Editing a minibinder against a GNAT family acetyltransferase

The target, a GNAT family acetyltransferase from Streptosporangiaceae: MAYIAESSENGPVGYITAAIQNRSADALMHPQRFVYVNHIAVDPRVARMGVDSALVESVRAEALEAGCASLFADVWDFNIEALAFFEGQGFGRVQHRLEQRL

The starting design, an 82-residue minibinder: MITINKMEDYTEKIVGTLTVKNKDGKEVTLENIRLFESKKGELLIHAMIDGSPKLIVTLSDQDESLSVEKAKELIEENKDLF

Folding the sequences together gives this model.
């Protein structure tokens, strides 16, 4: 799925792409559908106007209609702005990958 | 005013990495370049520059099929944006 944000003043100013994926399940588990956000980008000229929020909401609405269990986004730990954005959208942290540099 | 529209028939193509000179003559490396083309001829170019996203968007009236070479030309034509 893909959504584009269009400004009456500037034309296209952002997009989001996401994919519906099924979790593989053995015979003892029910298959579930999830949405993975692949890319989201917004032109910096409109960064404070809620465009990224509106893009995510469009994906969320389609995910709900498709019967998806949740949305996922992978964010590197150093990307404080993206983490704050997704947490503000209602995303919770579900996994940690830890590294020890040698 | 901002409107959100669904792109139902877009094509994604991965271009990879390009190095171009910006308007100041400095070399800039664009990583993870991706192209999206809609049935309406809307063209989105997404890239990463030093970990920051850069979006180049245009409405295309082009009579040519989108290619990696054409994408490189469009990026060069819009280098004053990065």
């Amino acid at each position: 799925m893909a959504y584009i944000a269009e400004s009456s003043e500037n034309g296209p100013v952002g997009y989001i792409t996401a994919a519906i994926q099924n979790r593989s399940a053995d015979a003892l588990m029910h298959p579930q559908r999830f949405v993975y956000v692949n890319h989201i980008a917004v032109d910096p000229r409109v960064a404070r106007m809620g465009v990224d929020s509106a893009l995510v909401e469009s994906v969320r609405a389609e995910a709900l209609e498709a019967g998806c269990a949740s949305l996922f986004a992978d964010v590197w730990d150093f990307n404080i702005e993206a983490l704050a954005f997704f947490e503000g959208q209602g995303f919770g942290r579900v996994q940690h990958r830890l590294e020890q540099r040698l | 005013m901002i409107t959100i529209n669904k792109m139902e028939d877009y094509t994604e193509k991965i271009v990879g990495t390009l190095t171009v000179k910006n308007k100041d003559g400095k070399e800039v490396t664009l990583e993870n370049i991706r192209l999206f083309e809609s049935k309406k001829g809307e063209l989105l170019i997404h890239a990463m520059i030093d970990g920051s996203p850069k979006l180049i968007v245009t409405l295309s009236d082009q009579d040519e099929s989108l290619s990696v070479e054409k994408a490189k030309e469009l990026i060069e034509e819009n280098k004053d944006l990065f």

The binder's first strand pairs backbone to backbone with target residues A2 to S8 and reaches helical residues V51, A54, L55 and E62. Later binder strands cover target P12 to Y15 and H39. All structures here, and every gain, loss or tie in binding, are computed rather than measured. Each mutant is compared with the parent, the best design so far, and only improvements carry forward.

Problem. Would you keep the K54N mutant or drop it?

Solution. Predicted binding doesn't shift, so the parent stays. Neither lysine nor asparagine makes a lasting target contact from this strand position.

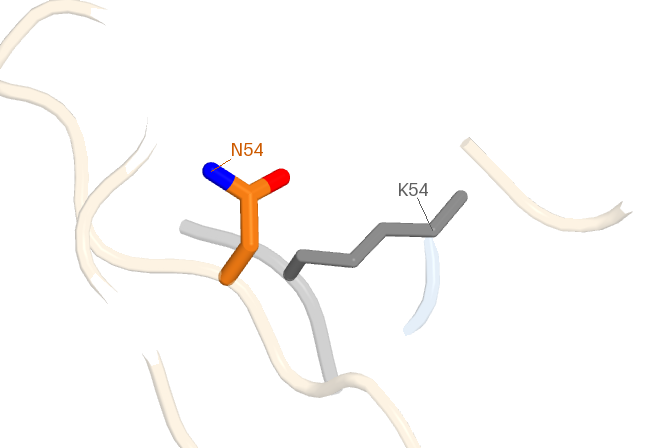
Binder edit K54N, old side chain gray and new orange; target residues, blue in other close-ups, are too distant to appear. Each close-up shows one of several predicted models, with close polar atoms joined by dashes; some don't hold up in repeat predictions, and the text doesn't count them.

Problem. Would you expect L44M with V57W to loosen the binder's hold?

Solution. No, the modelled hold is unchanged. Methionine keeps leucine's contact with target Y15 and adds target I4 and P12, while tryptophan loses valine's contact with P12. These effects may cancel.

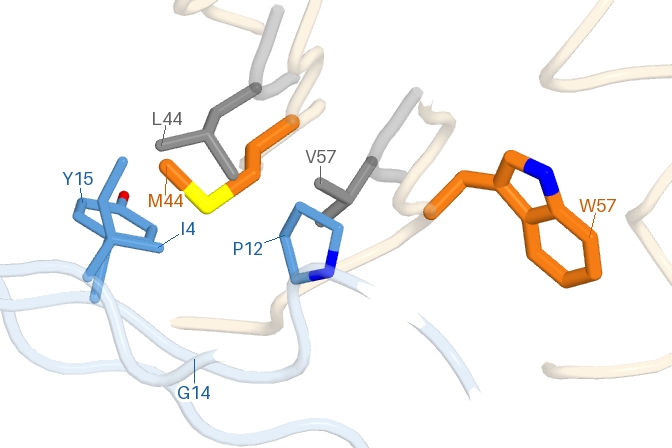
Binder edits L44M and V57W with target I4, P12, G14 and Y15.

Problem. True or false: T3K with Y10F would favor binding.

Solution. False; computed binding is unaffected. Binder position 3 bonds to target E6 through its backbone, which lysine preserves. In the following loop, phenylalanine retains tyrosine's contact with target A2 but leaves T17.

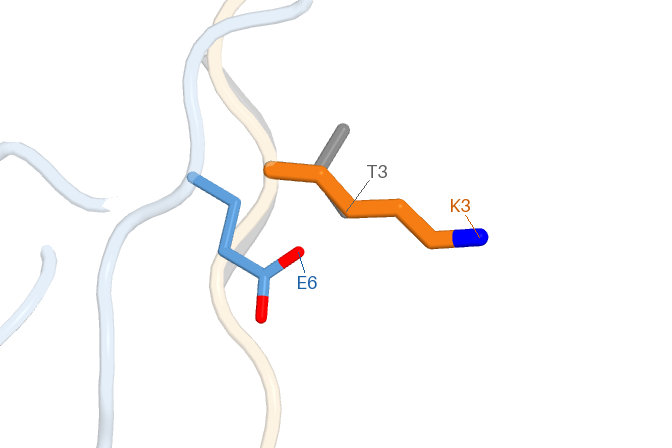
Binder edit T3K with target E6.

Problem. Does K6R with L55V leave the target bound more firmly?

Solution. Yes, more firmly in the prediction, and this mutant becomes the parent. Arginine, like lysine, lies against target Y3 and forms a salt bridge with E62. The smaller valine keeps target Y15 but trades V13 and G14 for A41, V42 and D43. The binder shifts, bringing its M7 onto target Y15 and its Y10 into a hydrogen bond with target E6. This reseating may explain the gain, though neither edit is tested alone.

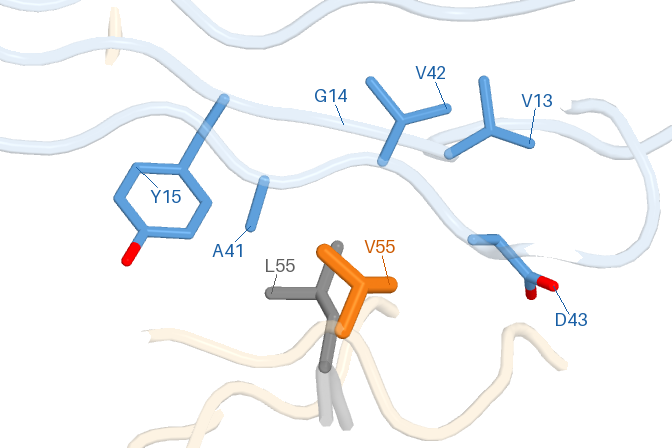
Binder edit L55V with target V13 to Y15 and A41 to D43.

Problem. Does I2L with L43I make the binder stick better?

Solution. Yes, predicted binding improves, and both edits carry forward. Binder position 2 still meets hydrophobic target V51, and position 43 still only grazes target P12. These contacts don't explain the gain.

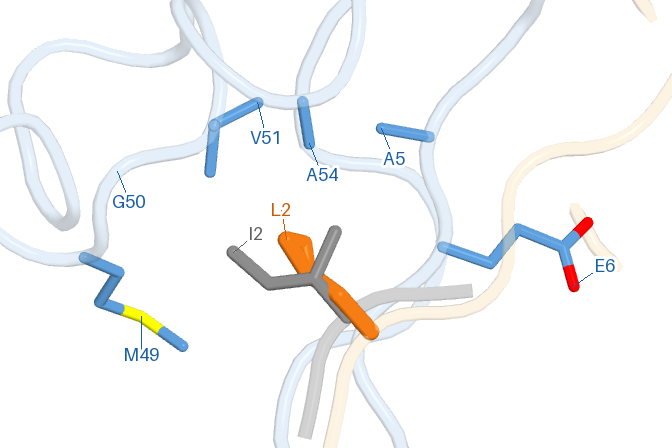
Binder edit I2L with target A5, E6, M49, G50, V51 and A54.

Problem. Would you keep or drop the mutant combining N5K and E42N?

Solution. Either way, computed binding is level, and the parent stands. Binder N42 replaces a like-charge pairing with target E6 by a hydrogen bond, but binder K5 gives up asparagine's hydrogen bond to that same glutamate, perhaps an even trade.

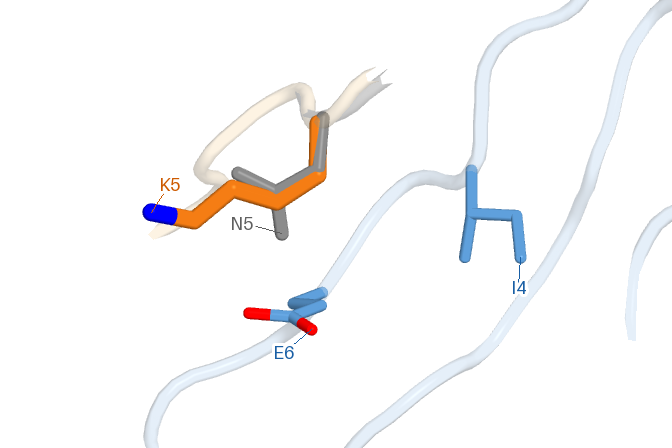
Binder edit N5K with target I4 and E6.

Problem. Would you expect S60K to loosen the hold?

Solution. No, it tightens the modelled hold and joins the parent. Serine only brushes target G11, whereas lysine lies along target E9 and G11 and hydrogen-bonds to the backbone of S8. Its reach and positive charge probably suit this acidic turn.

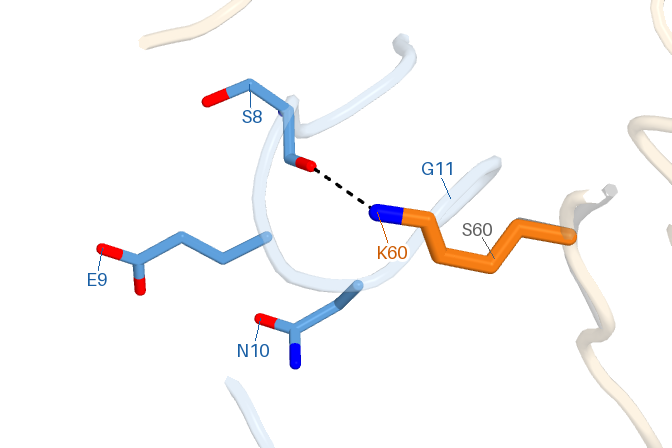
Binder edit S60K with target S8 to G11.

Problem. True or false: Y10F with K54S would favor binding.

Solution. False; predicted binding falls sharply. Phenylalanine stays against target I4 but loses target E6, lacking the hydroxyl that bonds to it. Binder position 54 hardly touches the target before or after. Y10F is the likelier cause, though it is not isolated; its earlier tolerance comes in a parent without that hydrogen bond.

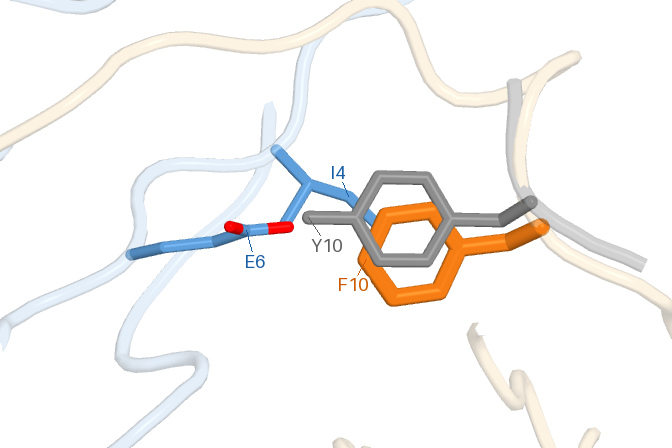
Binder edit Y10F with target I4 and E6.

Problem. Is the target held more firmly after L35A with S52M?

Solution. Yes, the computed hold is firmer, making this the parent. Binder position 35 has no stable target contact either way, and methionine just skims target W76 and N79, where serine makes no lasting contact. Elsewhere, binder T58 gains a hydrogen bond to target D43 while binder N5 loses its bond to target E6. The benefit may be indirect and cannot be assigned to either edit.

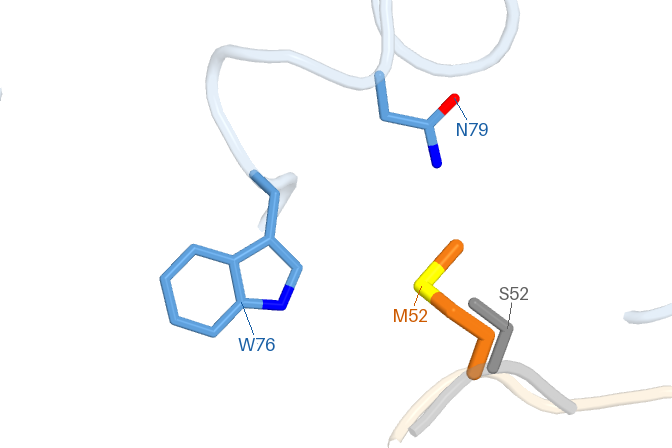
Binder edit S52M with target W76 and N79.

Problem. Does I4L make the binder stick better?

Solution. No, predicted binding is far worse. Binder I4 fits between the target's strand (Y3, A5) and helix (A54, L55). Leucine loses target Y3, as does binder M7. Isoleucine branches nearer the backbone, which probably suits both the strand and this groove.

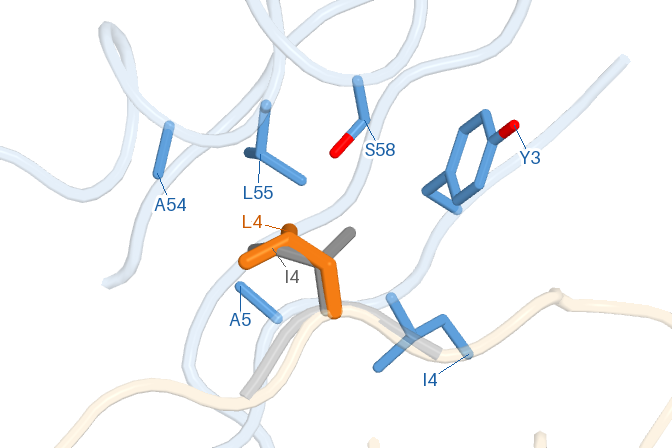
Binder edit I4L with target Y3 to A5, A54, L55 and S58.

Problem. Would you keep N5K alone or drop it?

Solution. Modelled binding barely moves, so the parent remains. Lysine preserves asparagine's backbone bond to target I4 and adds contact with target E6, but forms no salt bridge.

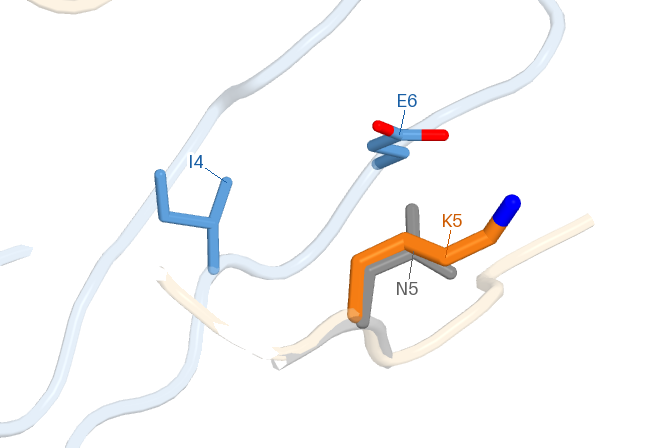
Binder edit N5K beside target I4 and E6.

Problem. Would you expect N5K with E42H to loosen the hold?

Solution. No, the predicted hold is unchanged. Both new side chains touch target E6, and histidine keeps target P12 while removing a negative charge. Again, relieving the apparent repulsion brings no net benefit.

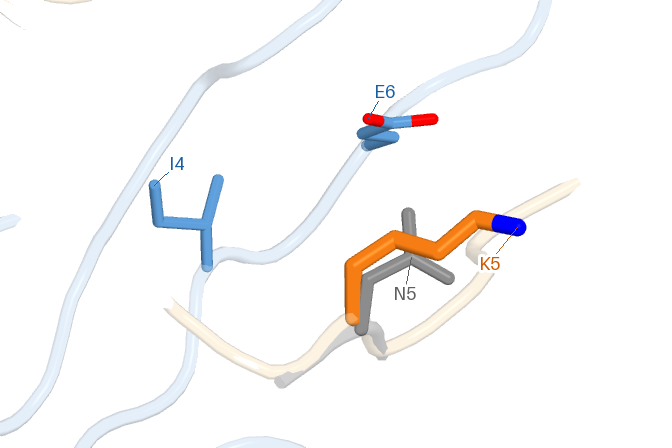
Binder edit N5K near target I4 and E6.

Problem. True or false: M7H with E42Y would favor binding.

Solution. False; computed binding is much weaker. Histidine retains target A2 but loses methionine's contacts with target Y3, I4 and Y15. Tyrosine keeps target P12 and also rests against E6 and G11. Since other replacements of binder E42 are tolerated, losing the flexible, hydrophobic methionine seems the likelier cause, although tyrosine's bulk could contribute.

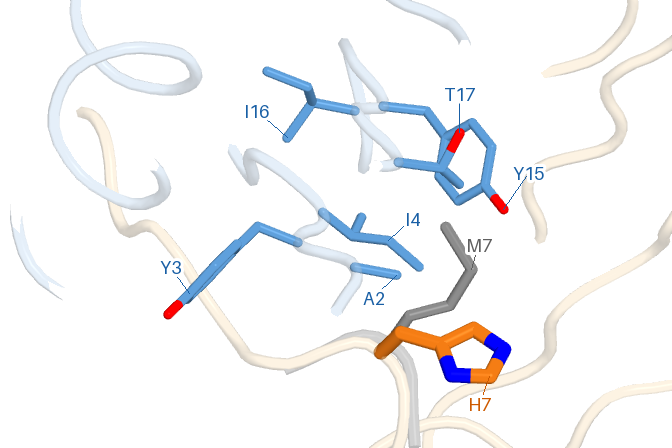
Binder edit M7H with target A2 to I4 and Y15 to T17.

Problem. Does F36R leave the target bound more firmly?

Solution. No, about as firmly in the prediction. Arginine touches target I4 just as phenylalanine does, suggesting that this contact needs no aromatic ring.

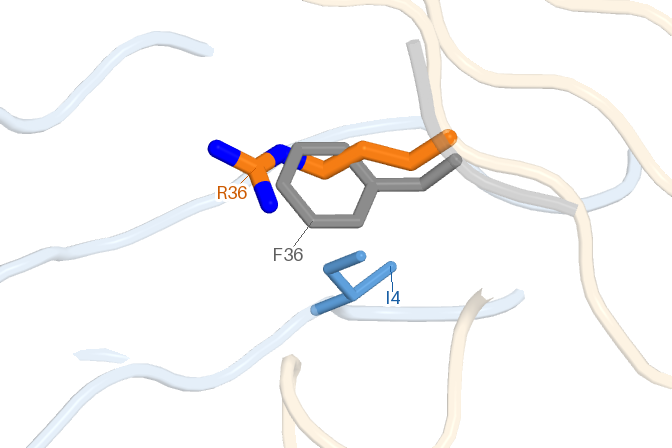
Binder edit F36R with target I4.

Problem. Does N5E with I43E make the binder stick better?

Solution. No, predicted binding is far worse, and the binder cannot be placed reliably, so its new contacts are unknown. In the parent, N5 pairs with target I4 and I43 grazes target P12. Binder E5 might repel target E6, or binder E43 might upset the fold by replacing a hydrophobic residue.

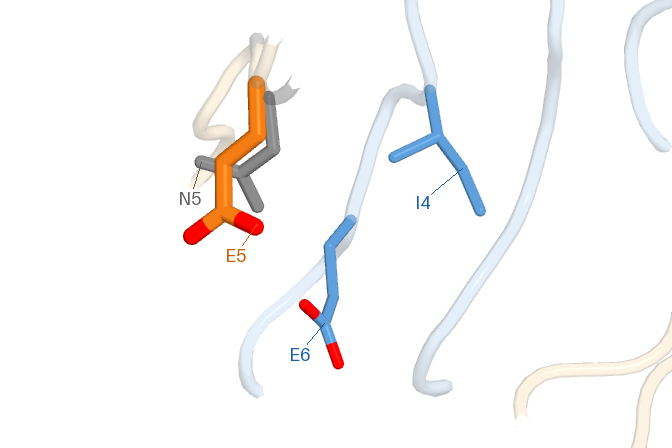
Binder edit N5E with target I4 and E6.

Problem. Would you keep the Y10D mutant or drop it?

Solution. Drop it; computed binding suffers badly, and no trustworthy bound arrangement emerges. Tyrosine rests on target I4 and donates a hydrogen bond to target E6. A short, negative aspartate would probably do neither and could repel the glutamate.

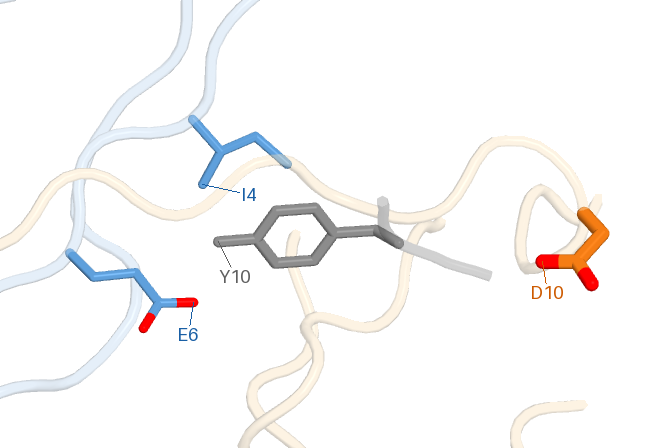
Binder edit Y10D, overlaid on the parent's pose, with target I4 and E6.

The best design carries I2L, K6R, L35A, L43I, S52M, L55V and S60K, and is predicted to bind far better than the start, with a confidently modelled interface: MLTINRMEDYTEKIVGTLTVKNKDGKEVTLENIRAFESKKGEILIHAMIDGMPKVIVTLKDQDESLSVEKAKELIEENKDLF

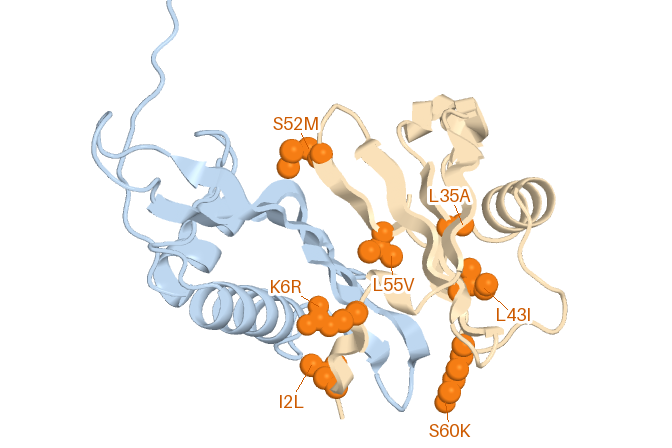
The final complex, target pale blue and binder pale orange, with side chains changed from the start as orange spheres.

The predictions favor a binder whose first strand pairs with target A2 to S8. Along and just beyond that strand, they favor isoleucine at binder position 4 for the hydrophobic groove, a positive residue at 6 facing target E62, probably methionine at 7 against target Y3, I4 and Y15, and tyrosine at 10 bonding to target E6. Lysine at binder position 60, reaching the target's acidic turn, is the only gain traced to a single edit. Valine at 55, against target A41 and V42, is favored as part of a pair, like the other retained edits.

Binder positions 3 and 36 tolerate the positive residues tried, and removing the charge at 42 offers no predicted gain. The predictions argue against leucine at binder position 4 and aspartate at 10. From paired edits, they also caution against removing the Y10 hydroxyl once it bonds to the target, combining H7 with Y42, or placing glutamates at 5 and 43.